# Substitutions in a minibinder against NrdH-redoxin

The target was NrdH-redoxin.

Target sequence: MSVTIYTTPTCQYCKMAKQYFQENNIDYTEYDVSENEEKRSEMVEKSGQMGVPVIDVEGQLIVGFDKSVVAEALESSEQTGEAEKQAEEQSASGESKAA

Starting binder sequence: NLVERVYEIGYKFFGKYGFPAEAYEKQKRETLEYMAKFSELEVLKMLEKKVKIMLRNIRPHIKKEDTPELRRLFNQALRAYREIRRRIRELENQ

Predicted structure:
């Protein structure tokens, strides 16, 4: 399971999110966007906005630390991690039939 | 304009579910300044991603506590999403 969090050093909600991950033994990768402009641009391109935290759970993005949304994403990813990863890679050939 | 519509929907959703309004206003201002460097098409693609995330974030709240207000916000976001995709298609077909 792949969890990435974009943070700044002064972000209280980021600290809460990391504490939540640690308490639940969730491995995560952290990028401090105050130091890394490349990762800040990446965060904005992914999420369409500048605020932190931005949490990426297997491609599902959550803006802010909405604990119930994060918990649901982790639970969903746990159940379908392998199948979902394959489906996401194959959906690059998938059609963009909007609606 | 679509950027303003997306942020107005966001104010109603995030203001209700525990994000400080001050933080959201800062996020909007900084994001608009960042977007000023990009073409209309590039901005629309970023906005598309933001709205998809918003729809996904609203959905669990509806599932947990289905209210007319949440359904209205979801439908507003969905209409904005459709319009964003239409405008992207128009610009790509010029």
């Amino acid at each position: 399971m792949s969890v990435t969090i974009y943070t700044t050093p002064t972000c209280q909600y980021c600290k809460m999110a990391k504490q939540y991950f640690q308490e639940n033994n969730i491995d995560y990768t952290e990028y401090d966007v105050s130091e890394n402009e490349e990762k800040r641009s990446e965060m904005v391109e992914k999420s369409g906005q500048m605020g932190v935290p931005v949490i990426d759970v297997e491609g599902q993005l959550i803006v802010g630390f909405d604990k119930s949304v994060v918990a649901e994403a982790l639970e969903s990813s746990e159940q379908t991690g392998e199948a979902e990863k394959q489906a996401e890679e194959q959906s690059a050939s998938g059609e963009s039939k909007a609606a | 304009n679509l950027v303003e519509r997306v942020y107005e929907i966001g104010y109603k959703f995030f203001g209700k579910y525990g994000f400080p309004a001050e933080a959201y206003e800062k996020q909007k201002r900084e994001t608009l300044e960042y977007m000023a460097k990009f073409s209309e098409l590039e901005v629309l693609k970023m906005l598309e991603k933001k709205v998809k995330i918003m729809l996904r974030n609203i959905r669990p709240h509806i599932k947990k506590e289905d209210t007319p207000e949440l359904r209205r916000l979801f439908n507003q976001a969905l209409r904005a999403y459709r319009e964003i995709r239409r405008r992207i298609r128009e610009l790509e077909n010029q």

All structures and binding effects here were computed rather than measured, and may be mistaken.

## Step 1

For the variant with N to Q at position 57, predicted binding improved greatly over the starting design. In helix 3 of the binder, N57 had only grazed target L61, I62, V63 and V69. Q57 settled against target I62, D66 and V69 and formed hydrogen bonds with D66 and the V63 backbone, probably because an extra methylene brought its amide within reach. Binder Y17 also gained contact with target G64 and F65. This variant became the parent sequence, the best design so far and the base for further substitutions.

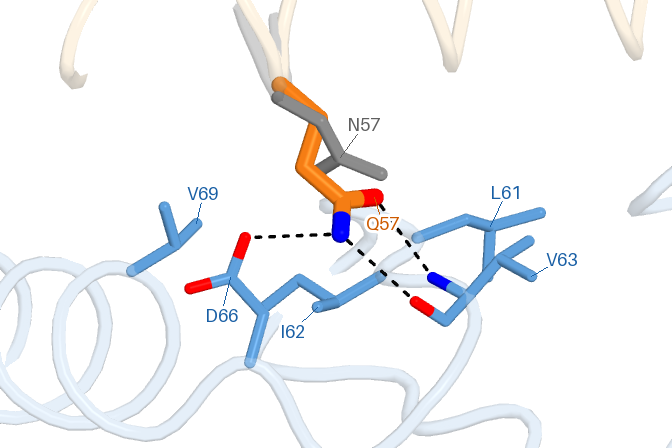
N to Q at position 57, with the old side chain in gray, the new one in orange and target L61, I62, V63, D66 and V69 in blue. Only one of the repeated predictions is pictured each time, with dashes for its possible hydrogen bonds; the text goes by what most predictions agree on, which may be fewer bonds.

## Step 2

With F to Y at position 14, the binder was predicted to be on par with the parent sequence. Either ring in this helix 1 position rested against target V63, so the added hydroxyl seemed to offer little to that nonpolar contact. Binder Y17 lost its contacts with target G64 and F65. The substitution was not kept.

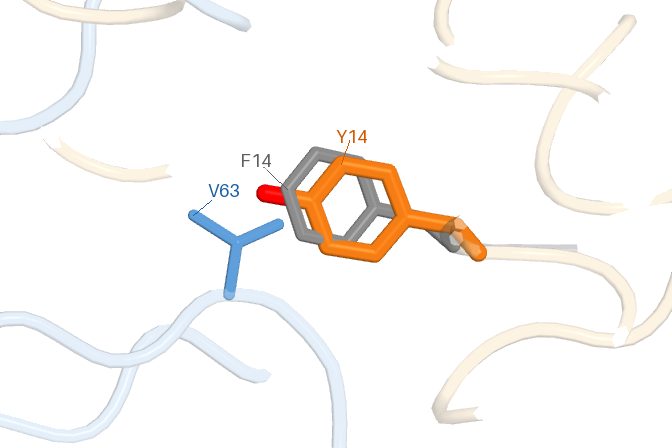
F to Y at position 14, beside target V63.

## Step 3

Once R to Y at position 56 and P to V at position 60 were made, binding was expected to increase. In helix 3, binder R56 had lacked a steady partner, whereas Y56 lay against target Q60 and V69. Binder V60 kept the proline's contact with target V69 and added E72. Elsewhere, binder P20 met target Y13 and binder K64 met target S68, while binder Y17 lost its contacts.

The ring may have covered more target surface, and removing proline may have steadied the helix, but their effects were not separated. Both substitutions were carried forward.

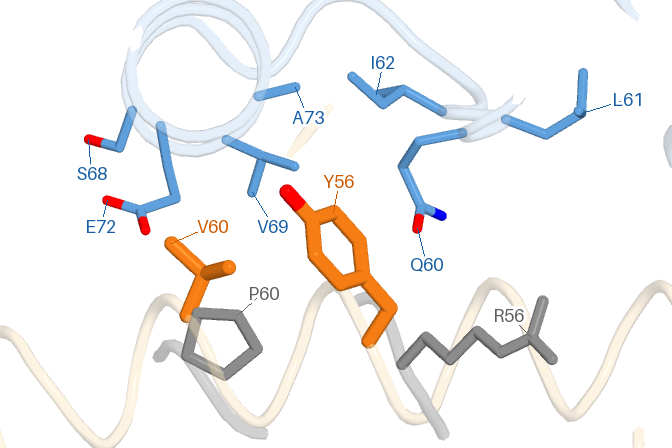
R to Y at position 56 and P to V at position 60, with target Q60, S68, V69 and E72.

## Step 4

When F to M at position 19 was introduced, modelled binding improved. This binder loop residue only brushed target G64 before and after, so its own contacts did not explain the gain. Its neighbor G18 acquired a backbone hydrogen bond to target Y13, perhaps because flexible methionine let the loop settle differently. M19 joined the parent sequence.

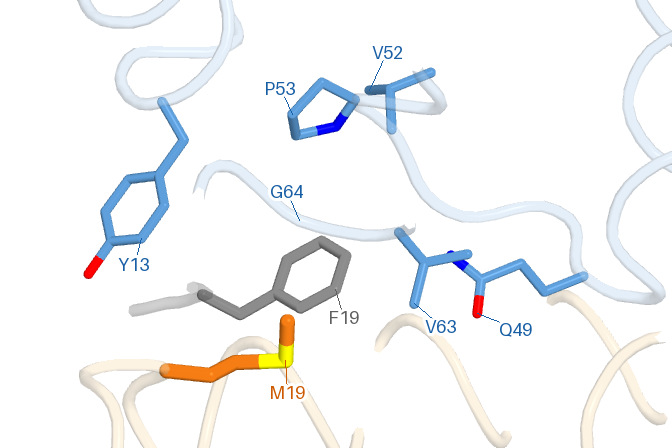
F to M at position 19, near target Y13, V63 and G64.

## Step 5

H to Y at position 61 and K to Y at position 63 were evaluated together, and the prediction was unfavorable. In helix 3, binder Y61 preserved the hydrogen bond to target D66 and leaned against D66 and V69. Binder K63 had formed a salt bridge with target E72, but Y63 found no lasting contact. Losing that charge pair was a plausible cause, although neither substitution was tested alone. Both were dropped.

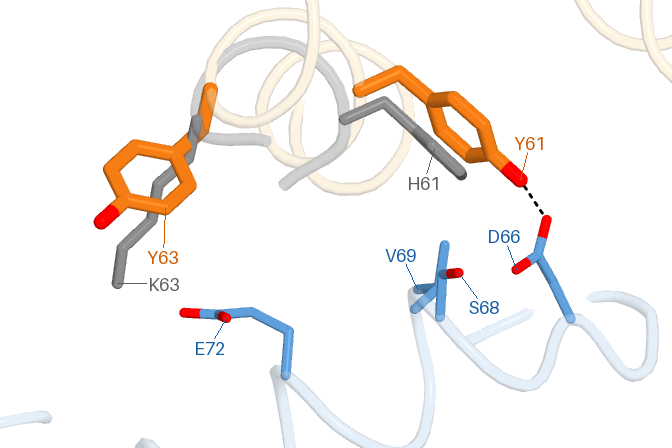
H to Y at position 61 and K to Y at position 63, with target D66, V69 and E72.

## Step 6

F to L at position 14 with Y to F at position 56 appeared to impair predicted binding severely. Binder L14 no longer held the contact with target V63, while binder F56 still lay against target Q60 and V69. The hydrogen bond from binder G18 to target Y13 also disappeared. The contacts suggested that leucine was too small to replace the ring, though a cost from removing the tyrosine hydroxyl could not be excluded. The parent sequence was retained.

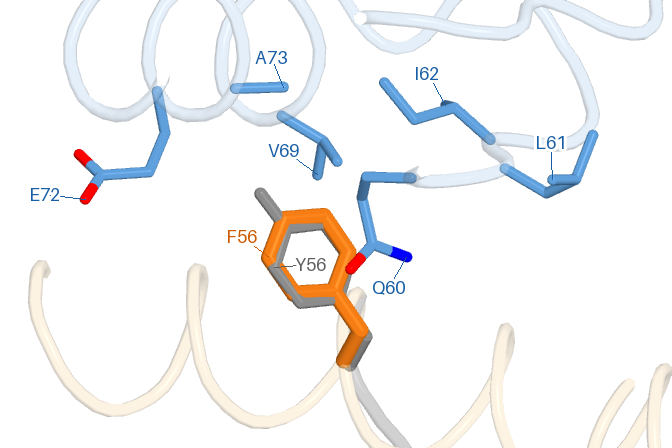
Y to F at position 56, with target Q60 and V69.

## Step 7

For the variant with G to Y at position 18 and K to H at position 52, computed binding deteriorated. At the end of helix 1, binder Y18 exchanged glycine's backbone hydrogen bond to target Y13 for contact with target F65 and D66, including a hydrogen bond to D66. Binder position 52 had no steady partner in either form. The contacts did not readily explain the decline; a bulky ring may have strained the helix end, or histidine may have suited helix 3 less well. Neither substitution was kept.

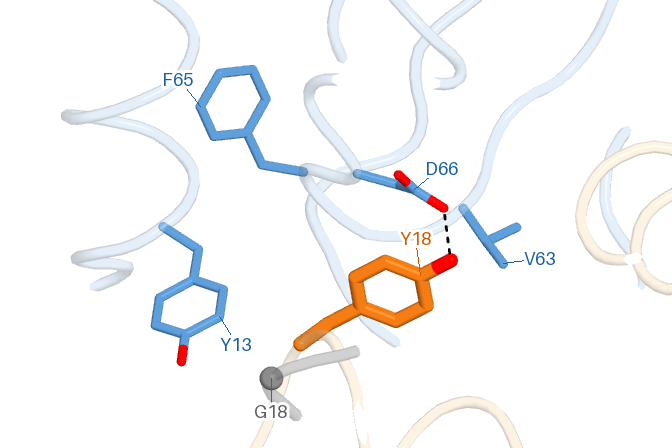
G to Y at position 18, with target Y13, F65 and D66.

## Step 8

With Y to A at position 56 and Q to K at position 57, the binder was predicted to be far looser than the parent sequence. It could not be placed reliably on the target, so its new contacts were unknown. Alanine removed the ring that had covered target Q60 and V69, and lysine put a charge in place of the amide that had bonded to the target V63 backbone. Either could have disrupted the interface, and both were discarded.

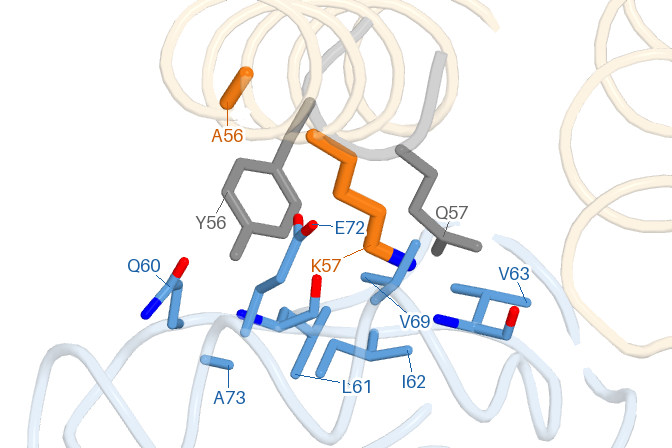
Y to A at position 56 and Q to K at position 57, with target Q60, I62, V63 and V69.

## Step 9

Once K to V at position 52 and Y to I at position 56 were made, binding was expected to fall sharply. Binder position 52 still had no stable contact. Binder I56 only skimmed target Q60 and no longer reached V69. Isoleucine probably lacked the span of the ring, and two β-branched residues may also have destabilized helix 3. The parent sequence stayed as it was.

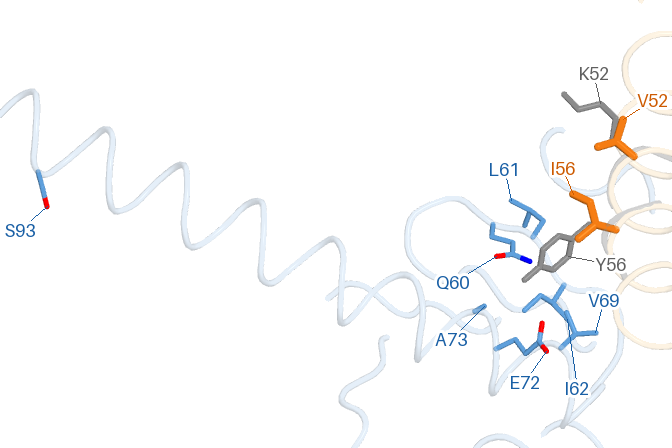
K to V at position 52 and Y to I at position 56, with target Q60, L61 and V69.

## Step 10

When H to L at position 61 was introduced, modelled binding weakened greatly. Binder L61 touched target V69, but its side chain could not replace histidine's hydrogen bond to target D66. Binder Y56 also lost contact with target V69. This single substitution suggested that the target's aspartate needed a polar partner here, and it was not kept.

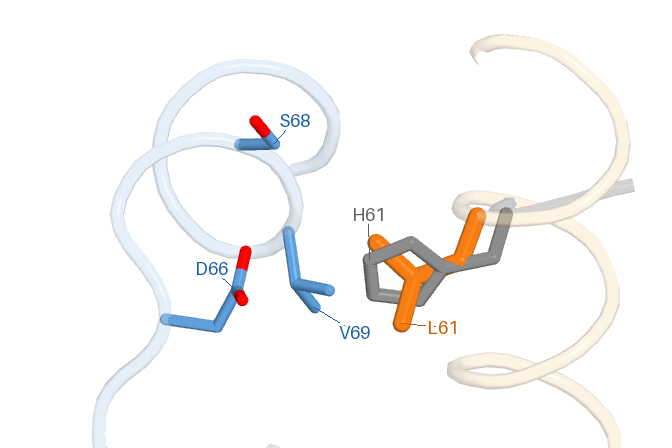
H to L at position 61, with target D66, S68 and V69.

## Step 11

K to H at position 49 and K to Y at position 50 were evaluated together, and the predicted effect was neutral. In helix 3, binder K49 had touched target E45 and K46; H49 kept the K46 contact and bonded to the E45 backbone. Binder Y50 traded lysine's hydrogen bond to target Q49 for packing against G48 and Q49. Binder Y7, M35 and M46 gained contacts while binder G18 and Q27 lost some, so the changes may have cancelled out. Neither substitution was adopted.

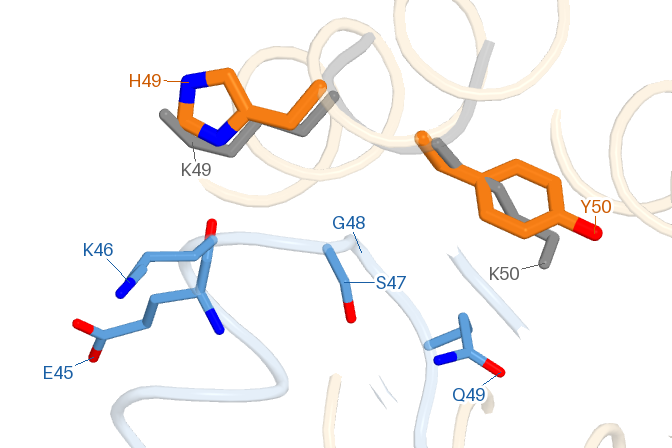
K to H at position 49 and K to Y at position 50, with target E45, K46, G48 and Q49.

## Step 12

T to E at position 31 appeared to have little effect on predicted binding. In helix 2, binder E31 did what threonine had done, lying against target Q49 and M50 and hydrogen bonding to the M50 backbone. Binder K50 moved its hydrogen bond from target Q49 to the G48 backbone, and binder M46 also met target G48. Either polar side chain seemed adequate, and the parent sequence kept T31.

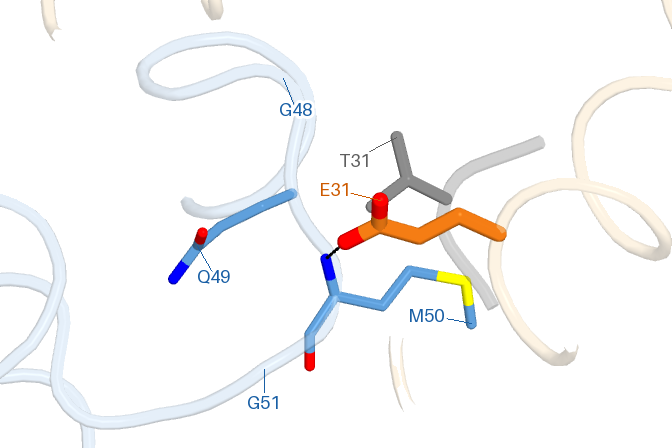
T to E at position 31, with target G48, Q49 and M50.

## Step 13

For the variant with Q to F at position 57, predicted binding deteriorated steeply. Binder F57 pressed against target I62, V63, D66 and V69 but lacked glutamine's hydrogen bond to the V63 backbone. Binder F14, G18 and Q27 lost contacts with target V63, Y13 and G51, respectively. The ring probably covered a polar backbone group without satisfying it and displaced other parts of the binder. Q57 was retained.

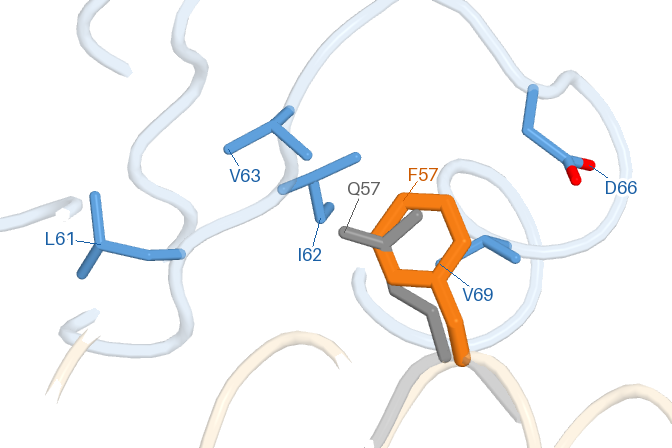
Q to F at position 57, with target I62, V63, D66 and V69.

## Step 14

With Y to L at position 34 and M to G at position 35, computed binding was much looser than for the parent sequence. In helix 2, binder Y34 had spanned target V44 and M50, whereas L34 reached only M50. Binder G35 gave up methionine's light touch on target G48, and binder T31 lost its contact with target Q49 and its bond to the M50 backbone. Reduced nonpolar coverage and a helix loosened by glycine could both have contributed. The pair was dropped.

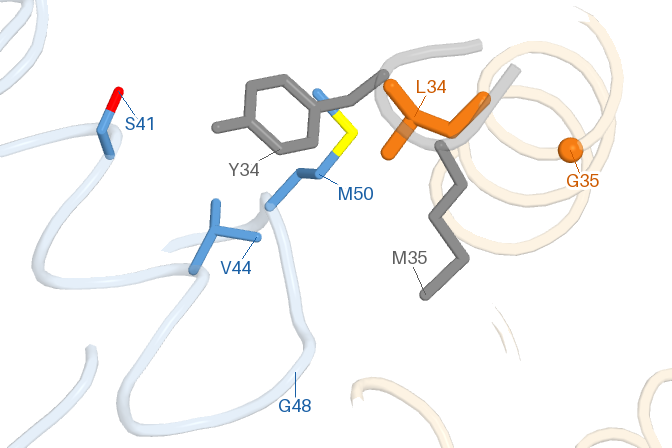
Y to L at position 34 and M to G at position 35, with target V44, G48 and M50.

## Step 15

Once F to Q at position 14 was made, binding was expected to decrease. Binder Q14 made only glancing contact with target V63, where phenylalanine had packed, and the bond from binder G18 to target Y13 was lost. A flexible amide was probably a poorer match for valine than a broad aromatic ring. F14 stayed in the parent sequence.

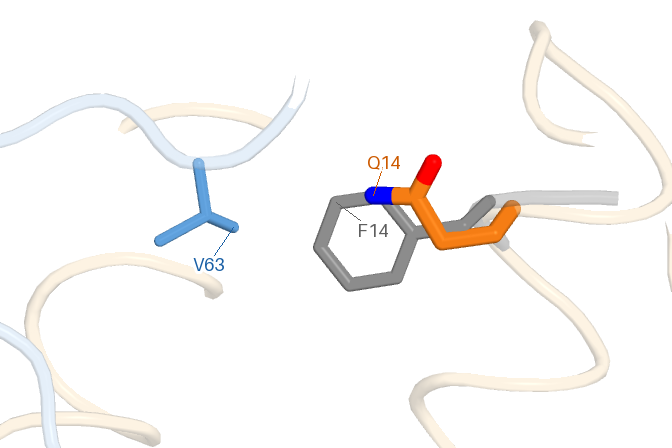
F to Q at position 14, beside target V63.

## Step 16

When T to I at position 31 was introduced, modelled binding became far weaker. Binder I31 still touched target M50 but lost the hydrogen bond to its backbone and the contact with target Q49. Threonine and glutamate had both supplied a side-chain oxygen, so the loss of hydrogen bonding was the likeliest explanation. The substitution was discarded.

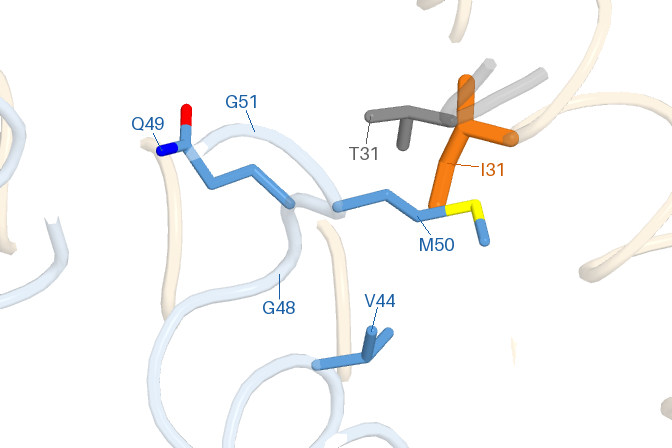
T to I at position 31, with target Q49, M50 and G51.

## Step 17

G to A at position 18 and T to E at position 31 were evaluated together, and the prediction was favorable. Binder A18 gave up glycine's bond to target Y13, nestled against target G64 and formed a backbone-to-backbone hydrogen bond with target F65. Binder E31 kept the contact and hydrogen bond with target M50, though not the contact with Q49. Binder K49 and K50 gained bonds to the backbones of target E45 and G48, respectively.

Since E31 alone had been neutral in step 12, the gain probably came from alanine, by itself or in combination. Its methyl group may have steadied the helix end while allowing a close approach. Both substitutions were kept.

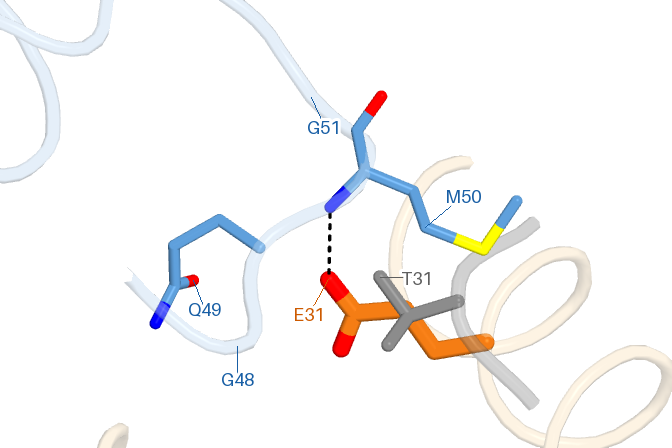
T to E at position 31, with target G48, Q49, M50 and G51.

## Final design

The step 17 variant ranked best overall, with predicted binding far stronger than that of the start. It differed by carrying A18, M19, E31, Y56, Q57 and V60.

Final binder sequence: NLVERVYEIGYKFFGKYAMPAEAYEKQKREELEYMAKFSELEVLKMLEKKVKIMLYQIRVHIKKEDTPELRRLFNQALRAYREIRRRIRELENQ

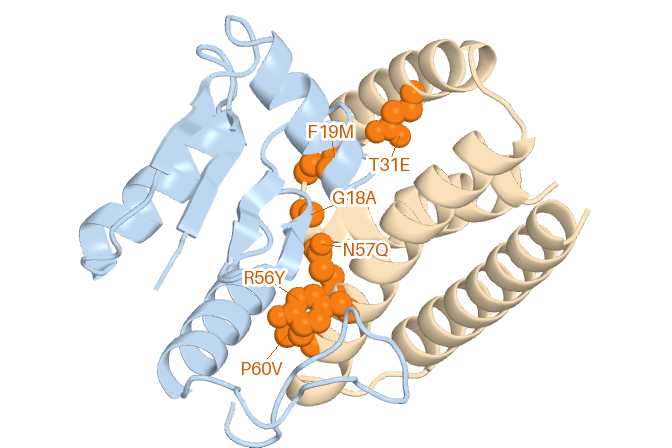
The final complex, with the target in pale blue, the binder in pale orange and side chains that differ from the start as orange spheres.

## What the predictions favored

The predictions favored hydrogen-bonding side chains at three binder positions: glutamine at 57 for the target V63 backbone, histidine at 61 for target D66, and threonine or glutamate at 31 for the target M50 backbone. A nonpolar replacement at any of these was very costly, even where it added packing.

Aromatic rings were favored around those bonds, with F or Y at binder position 14 against target V63. Paired substitutions gave less direct support for binder Y56 against target Q60 and V69, binder Y34 against target V44 and M50, and binder V60 and K63 near target E72. Beside target G64 and F65, the preferred binder residues were a small alanine at 18 and methionine at 19.

The predictions argued against shrinking the rings or removing the polar partners of the target's backbone and acidic groups. More tentatively, they disfavored a bulky residue at binder position 18 and glycine at 35.